# Lecture Notes: Designing a Minibinder Against a DUF6262 Family Protein

The target is a DUF6262 family protein from Clostridia.

Target sequence: MKRELPPALIQKQEQMRQQTIEKVLRAMEDLKAEGCRINIKNLMVYSGLSRSVFAKPHVRNLIQGHLAAKEQKTTPKRRVVRKNQQEEIAVYISKIDRLSEENEQLKKECELLRGRLFLLMNKMDR

Starting binder, 93 residues: SNLSDEEKIELMWEIAYEAEDIGEDAIDAAKARGELSEAVAERIMDEAEEIADRGVARLHERHGPPSEEVERQMREAKRNIRIMVRDAFEDAQ

Folding the sequences together gives this model.
Amino acid sequence: MKRELPPALIQKQEQMRQQTIEKVLRAMEDLKAEGCRINIKNLMVYSGLSRSVFAKPHVRNLIQGHLAAKEQKTTPKRRVVRKNQQEEIAVYISKIDRLSEENEQLKKECELLRGRLFLLMNKMDR
Amino acid sequence: SNLSDEEKIELMWEIAYEAEDIGEDAIDAAKARGELSEAVAERIMDEAEEIADRGVARLHERHGPPSEEVERQMREAKRNIRIMVRDAFEDAQ
Repeated sequence: MKRELPPALIQKQEQMRQQTIEKVLRAMEDLKAEGCRINIKNLMVYSGLSRSVFAKPHVRNLIQGHLAAKEQKTTPKRRVVRKNQQEEIAVYISKIDRLSEENEQLKKECELLRGRLFLLMNKMDR
Repeated sequence: SNLSDEEKIELMWEIAYEAEDIGEDAIDAAKARGELSEAVAERIMDEAEEIADRGVARLHERHGPPSEEVERQMREAKRNIRIMVRDAFEDAQ
């Protein structure tokens, strides 16, 4: 189907997109200047924009460009001199026991967080 | 009611941003408990992706199956979740 938007409406929409982009860029600069992590939560606070605005293509593309520029190489792997295989096994067993316990705690937290997502999805049905 | 591809993509990215926020909060909580490690962070990343997957699955149940473009955007959104949660882990170290 043909695009039938009036030219004046197209210009207004583009102006609003540019204003939004400027707000996001300003929030990024402010976060950088303060040494703060650039994430959606902080951008919402510094820009005054809602989470749904960041999902729009012109904004999500802007954020993805920043993430690509910030991405760092993995930390260089340090060589570890192996001293005793029995001691290494005991350390791994202790870590496995700890991780098993942490896994149960994380499962409980995930159930709570899934409830938060459920509420968000109910708002989307409005 | 059926949503256009772009409408689905925007809802999907909003779900992914919520999952990202949840994952970052979980990193902070694990640090506060003195329980943060690479293995815990990896598990948090996996769980955040799972939360997003479940939300998007419900989106498709209500509004129809995804197109190729919607699926491509989902892969990108999941990569974004992982990047952001790992960034929070590295900042917490």

The structures and the changes in binding described here are all computed by a model; none has been measured.

1. The first step makes L11F + A88V on the starting design, which is the parent. The pair is predicted to bind more weakly, so the parent stays. Position 11 is in helix 1, where L11 rests against the target's M124; F11 reaches L120 and M121 as well. Position 88, in helix 3, goes from grazing the target's R37 to resting firmly on it. Both sites gain contact while the pose shifts, so the contacts do not explain the drop.

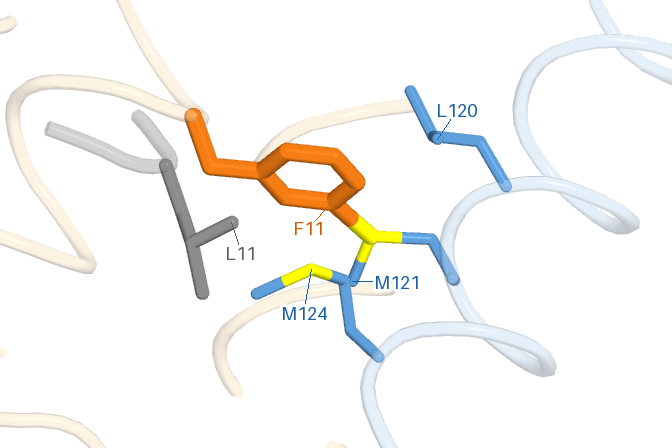
Close-up of L11F, with the old side chain in gray, the new one in orange and the target's L120, M121 and M124 in blue. Only one of the repeated predictions is pictured each time, with dashes for its possible hydrogen bonds; some don't hold up in repeat predictions, and the text doesn't count them.

2. On the same parent, the next step is R62L + A88G. The variant is predicted to bind about as well, and the parent is kept. In helix 2, R62 forms a salt bridge with the target's D125, and L62, having no charge, touches nothing steadily. G88 still only grazes the target's R37. As the pose shifts, the binder's D87 gains a salt bridge with R37, which may offset the one lost at 62.

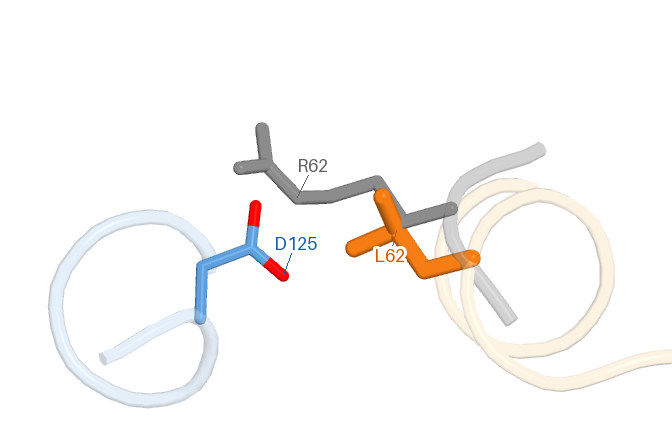
Close-up of R62L beside the target's D125.

3. Here E6V + Y17V are made together, both in helix 1. Predicted binding is far weaker, and the parent stays. E6 pairs with the target's R60 and touches P57. Y17 lies against the target's I40, R51, F54 and A55, and its side chain hydrogen-bonds to the backbone of F54. The model cannot place the variant with confidence, so its new contacts cannot be read. Valine has neither the charge of E6 nor the ring and hydroxyl of Y17, a likely reason for the loss, though the two swaps are not separated.

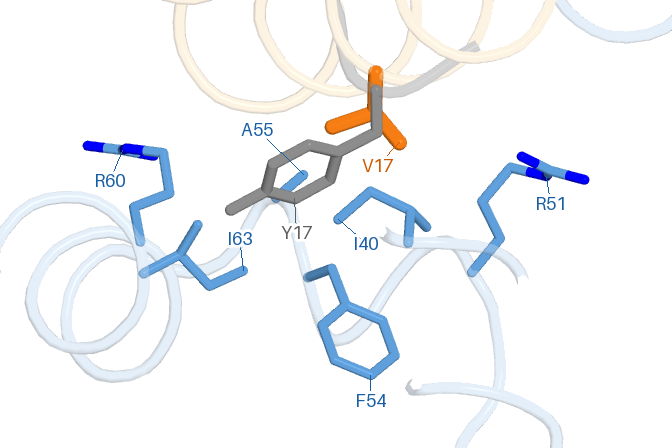
Close-up of Y17V, with the target's I40, R51, F54, A55, R60 and I63.

4. This step tries A39E + I83L, again on the starting design. The variant ranks level with the parent in the predictions and is not carried forward. A39, in helix 2, touches the target's L99, and E39 finds no steady partner. In helix 3, I83 has no steady contact, whereas L83 rests against the target's E71. The small contact lost at 39 and the small one gained at 83 may simply balance.

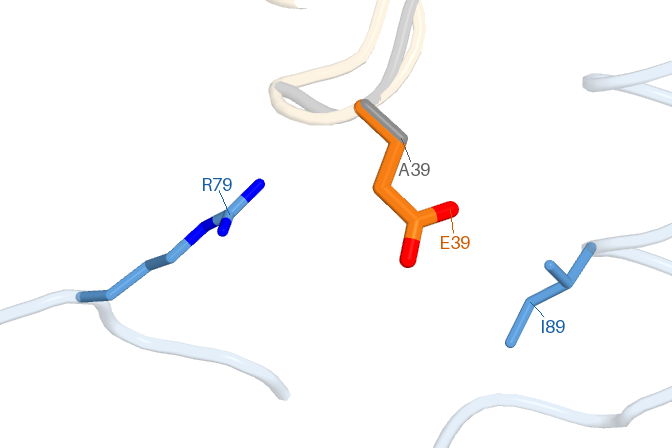
Close-up of A39E near the target's R79 and I89, with the old binder laid onto the new pose.

5. The swaps are R43A in helix 2 and N80A in helix 3. The variant is predicted to bind more tightly and becomes the new parent. R43 lies along the target's N103 and L106; A43 reaches neither. N80 gives up a hydrogen bond to the target's Q64, and A80 only grazes L67. Meanwhile the binder's I83 now rests on L67, perhaps because a smaller side chain at 80 leaves it room. Which swap helps is not resolved.

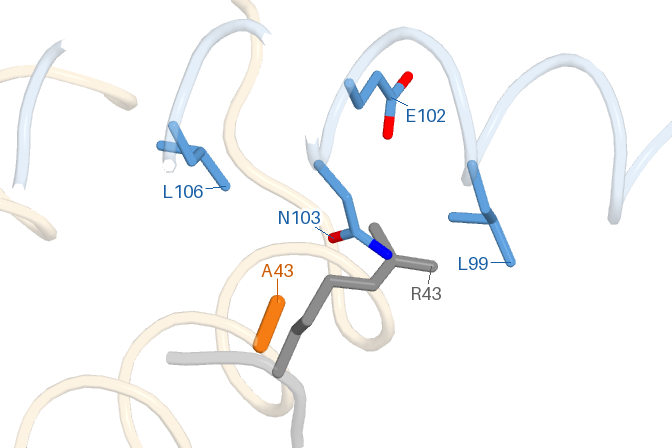
Close-up of R43A, with the target's L99, E102, N103 and L106.

6. E24D + A39E go onto the new parent. Predicted binding is about the same, and the parent remains. E24, in helix 1, has a salt bridge with the target's R37 and a hydrogen bond to N39. D24 keeps the charge but is shorter, which may be why it only skims both. Position 39 has no steady contact before or after. Some contacts elsewhere also go, including a salt bridge from the binder's E47 to the target's R114, and the contacts do not show why the rank holds.

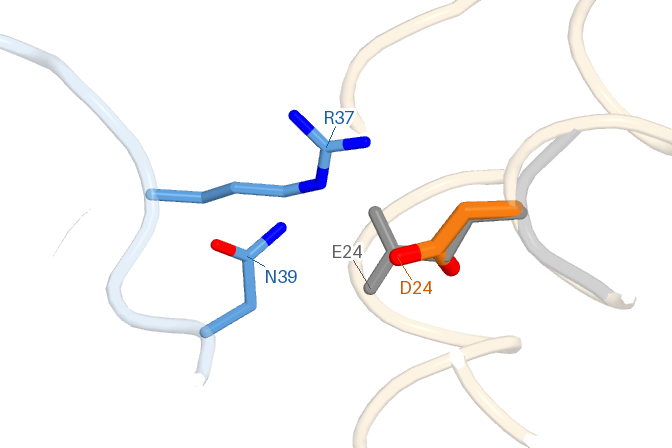
Close-up of E24D by the target's R37 and N39, with the old binder laid onto the new pose.

7. The step pairs Y17N with E24D, both in helix 1. The result is predicted to bind far more weakly, and the parent stays. Y17 still covers the target's I40, R51, F54 and A55 in the parent, with its hydrogen bond to the backbone of F54. No trustworthy placement comes out for the variant. Since E24D holds its rank alongside A39E, the likelier culprit is Y17N, which replaces a large aromatic ring with a small polar group.

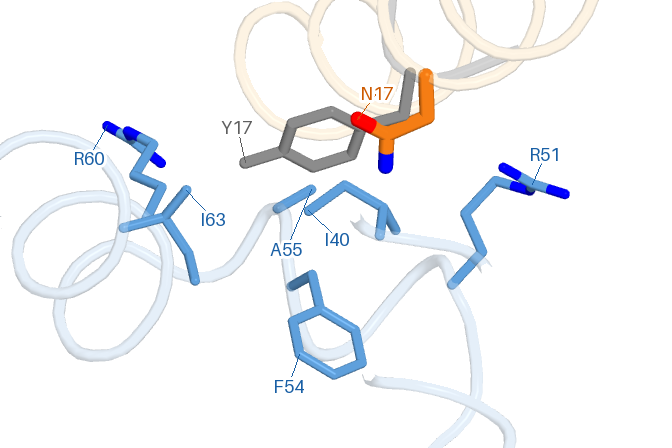
Close-up of Y17N, with the variant laid onto the earlier design's pose and the target's I40, R51, F54, A55, R60 and I63 drawn.

8. A43G + A80E are tested next. This variant ranks lower in predicted binding, and the parent is unchanged. Position 43 has no steady contact either way. E80 does rest against the target's L67, but the binder's I83 loses that same residue, and D87 and A88 lose contact with the target's K70 and R37. A charged side chain beside greasy L67 is a plausible poor fit, though A43G is not ruled out.

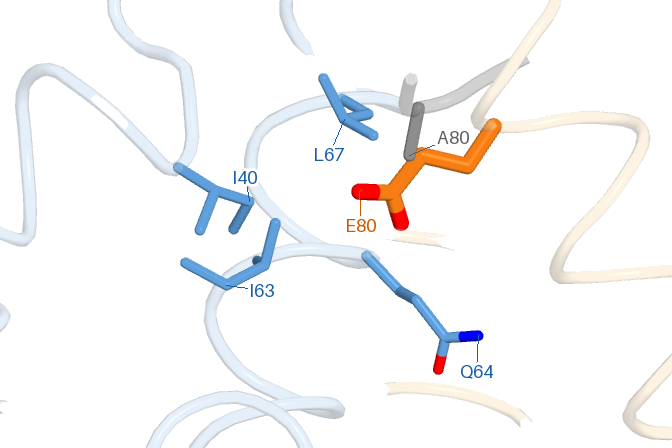
Close-up of A80E, with the target's I40, I63, Q64 and L67.

9. Now I9R in helix 1 joins R79K in helix 3. Predicted binding falls far below the parent's, so the parent stays. I9 lightly touches the target's R60, and R9 holds nothing steadily. R79 has a salt bridge with the target's E71 that K79 does not keep, despite its like charge. The binder's E6 also loses P57 and R60. A second positive charge near R60 may repel it, but the share of each swap is unknown.

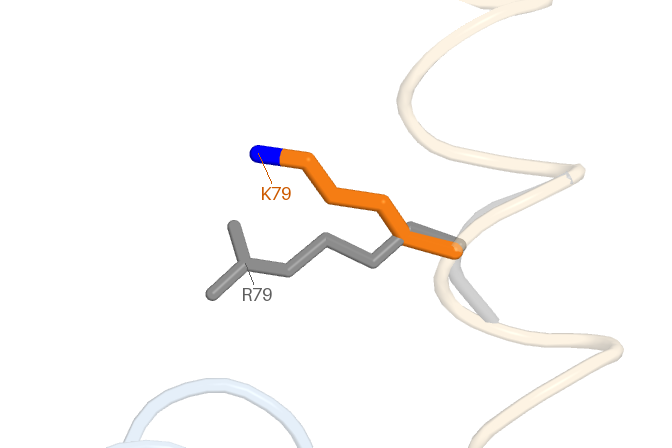
Close-up of R79K, with the old binder laid onto the new pose and no target residue near enough to be drawn.

10. A30I + A80S come next. The model predicts binding on a par with the parent, which is kept. I30, late in helix 1, gains contact with the target's L99, a greasy pairing that A30 lacks. S80 grazes the target's L67 just as A80 does. Elsewhere, the binder's M84 gains N39 and E14 loses R51, so gains and losses may cancel.

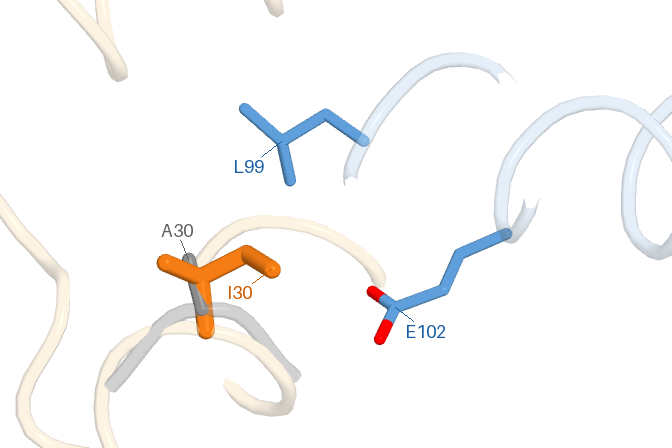
Close-up of A30I near the target's L99 and E102, with the old binder laid onto the new pose.

11. The swaps are W13Y in helix 1 and E47R in helix 2. Together they are predicted to bind more tightly, and this variant becomes the parent. W13 touches the target's A55, R60 and Q64; Y13 keeps the first two and hydrogen-bonds to Q64. E47 gives up a salt bridge with the target's R114, while R47 forms one with D97 and rests on I96. The binder's A30 and E35 also gain Y92 as the pose shifts. The new charge pair at D97 may contribute, but the step cannot divide the credit.

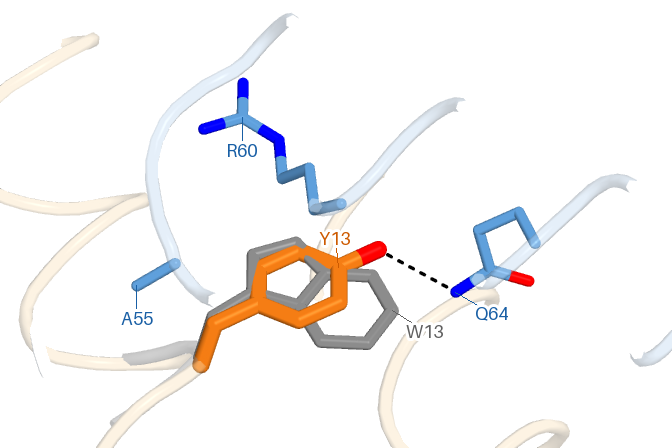
Close-up of W13Y, with the target's A55, R60 and Q64 and the old binder laid onto the new pose.

12. Y13F + D21G are made on the new parent, both in helix 1. The variant is predicted to bind about equally well and is not carried forward. F13 keeps the target's A55, R60 and Q64 in contact, but without the hydrogen bond. G21 drops D21's salt bridge with the target's K41. An aromatic ring at 13 may therefore matter more than its hydroxyl.

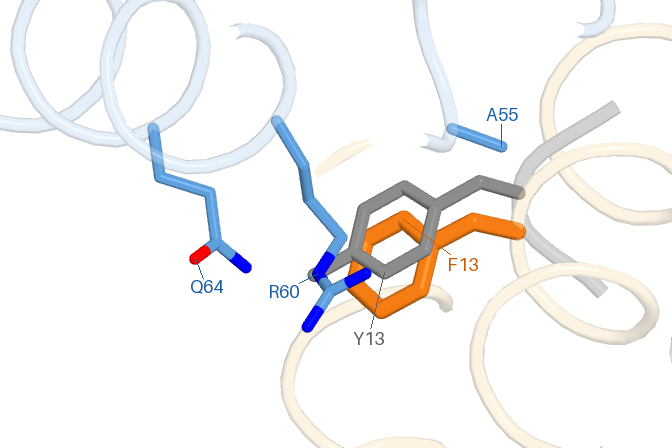
Close-up of Y13F, with the target's A55, R60 and Q64.

13. This step makes E10Y in helix 1 and D46Q in helix 2. Predicted binding is weaker, and the parent holds. E10 has a salt bridge with the target's K56 and touches A55. Y10 still touches both, and its side chain hydrogen-bonds to the backbone of S52, but the charge pair is gone, which may be the cost. Position 46 has no steady contact before or after.

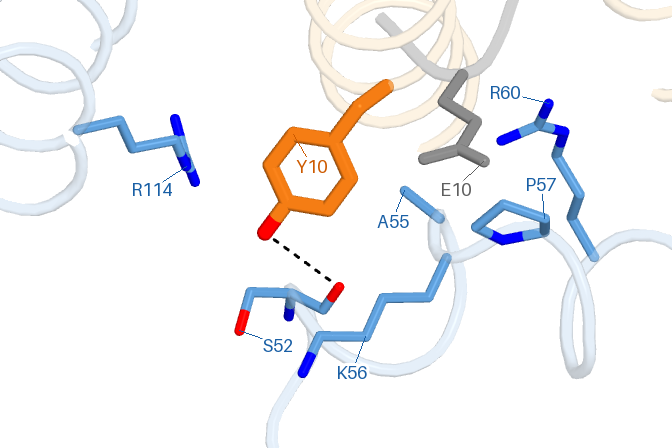
Close-up of E10Y, with the target's S52, A55, K56, P57, R60 and R114.

14. E20F + D21E sit side by side in helix 1. The pair is predicted to bind far more weakly, leaving the parent in place. E20 grazes the target's N39, and D21 has a salt bridge with K41. The variant has no reliable placement. E21 keeps the negative charge, so suspicion falls on F20, a large greasy ring where a charged side chain was, but the swaps are not tested apart.

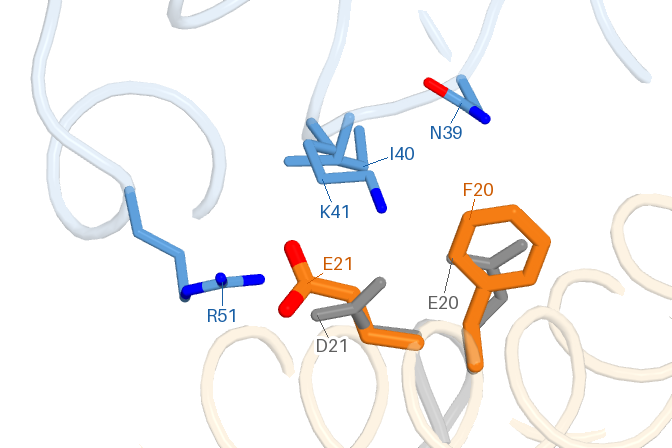
Close-up of E20F and D21E, with the variant laid onto the earlier design's pose and the target's N39, I40, K41 and R51 drawn.

15. Y13M in helix 1 is combined with R58Y in helix 2. Predicted binding is far weaker, and the parent stays. M13 still touches the target's A55 and R60 but loses Q64. R58 grazes the target's E104, and Y58 reaches nothing steadily. Methionine has no aromatic ring, which may explain much of the drop, given that F13 holds its rank; R58Y could share the blame.

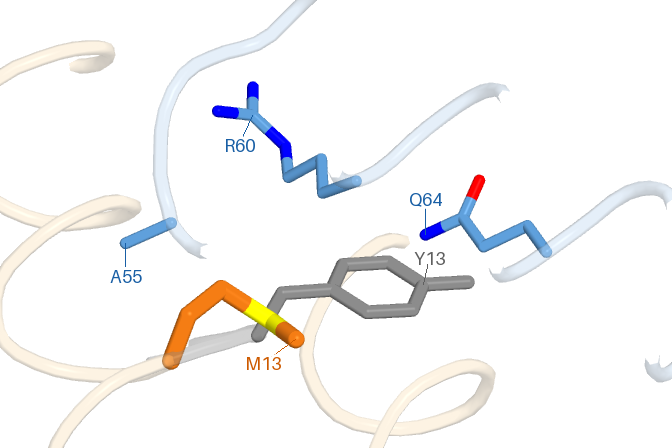
Close-up of Y13M, with the target's A55, R60 and Q64.

16. E35L, in a loop, and D91W, in helix 3, are made together. The variant comes out level with the parent in predicted binding, and the parent is kept. E35 hydrogen-bonds to the target's Y92, and L35 has no steady contact. D91 has a salt bridge with the target's R37; W91 trades it for broader contact with G35, C36 and R37. That breadth may make up for the lost charge pair.

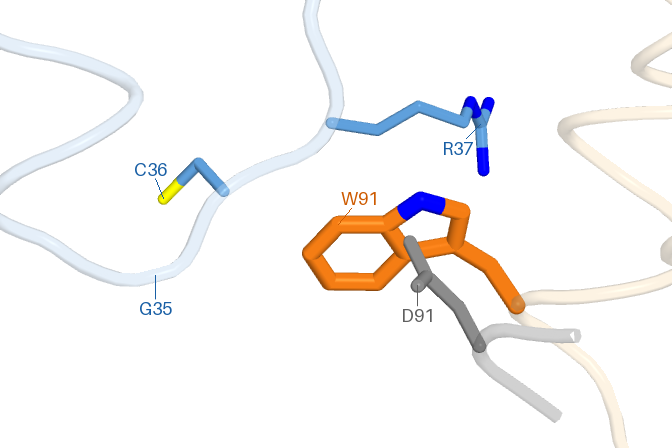
Close-up of D91W, with the target's G35, C36 and R37.

17. I83Y + D87E are both in helix 3. The variant is predicted to bind more weakly, and the parent stands. Y83 keeps the target's L67 and E71 and adds K70, while E87 keeps its salt bridge with K70. The sites themselves thus look no poorer. Nearby, though, the binder's E24 loses its salt bridge with R37 and M84 loses I40, perhaps because the larger side chains crowd their neighbors.

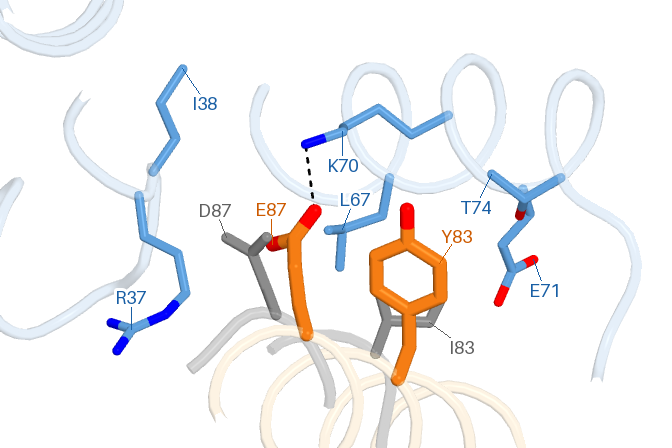
Close-up of I83Y and D87E, with the target's R37, I38, L67, K70, E71 and T74.

The best design overall is the one from step 11, which carries R43A + N80A + W13Y + E47R. It is predicted to bind far more tightly than the starting design.

Final binder: SNLSDEEKIELMYEIAYEAEDIGEDAIDAAKARGELSEAVAEAIMDRAEEIADRGVARLHERHGPPSEEVERQMREAKRAIRIMVRDAFEDAQ

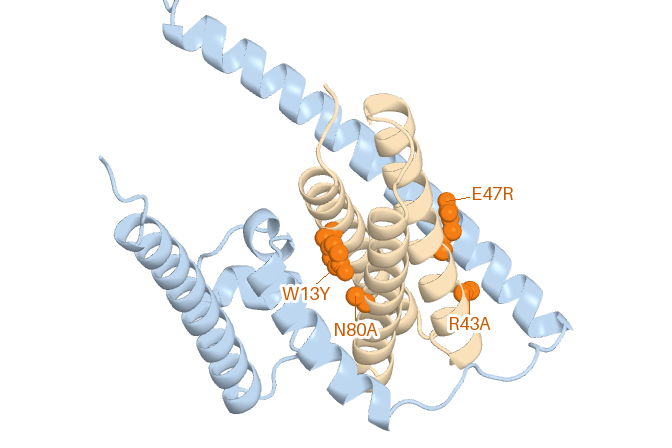
The whole final complex, with the target in pale blue, the binder in pale orange and the side chains that differ from the start as orange spheres.

**What this target wants from a binder**

The predictions favor a helix 1 that carries most of the interface. Position 17 wants tyrosine, over the target's I40, R51, F54 and A55; both replacements fall far behind, each with a partner swap. Position 13 wants an aromatic ring near A55, R60 and Q64. Acids at 6 and 10 suit the target's positive R60 and K56. The acids at 21 and 24 make charge pairs, yet each tolerates a change in one pairing.

In helix 2, arginine at 47 suits the target's D97, and position 43 does well without a long side chain. In helix 3, the predictions favor a small residue at 80, isoleucine or leucine at 83 by L67, arginine at 79 facing E71, and an acid at 87 facing K70.

Best avoided are non-aromatic side chains at 13 and 17, a charge at 80 and, more tentatively, a positive charge at 9 or a large ring at 20. Most swaps are tested in pairs, so these remain leads rather than rules. More contact alone does not guarantee a better prediction, as steps 1 and 17 show.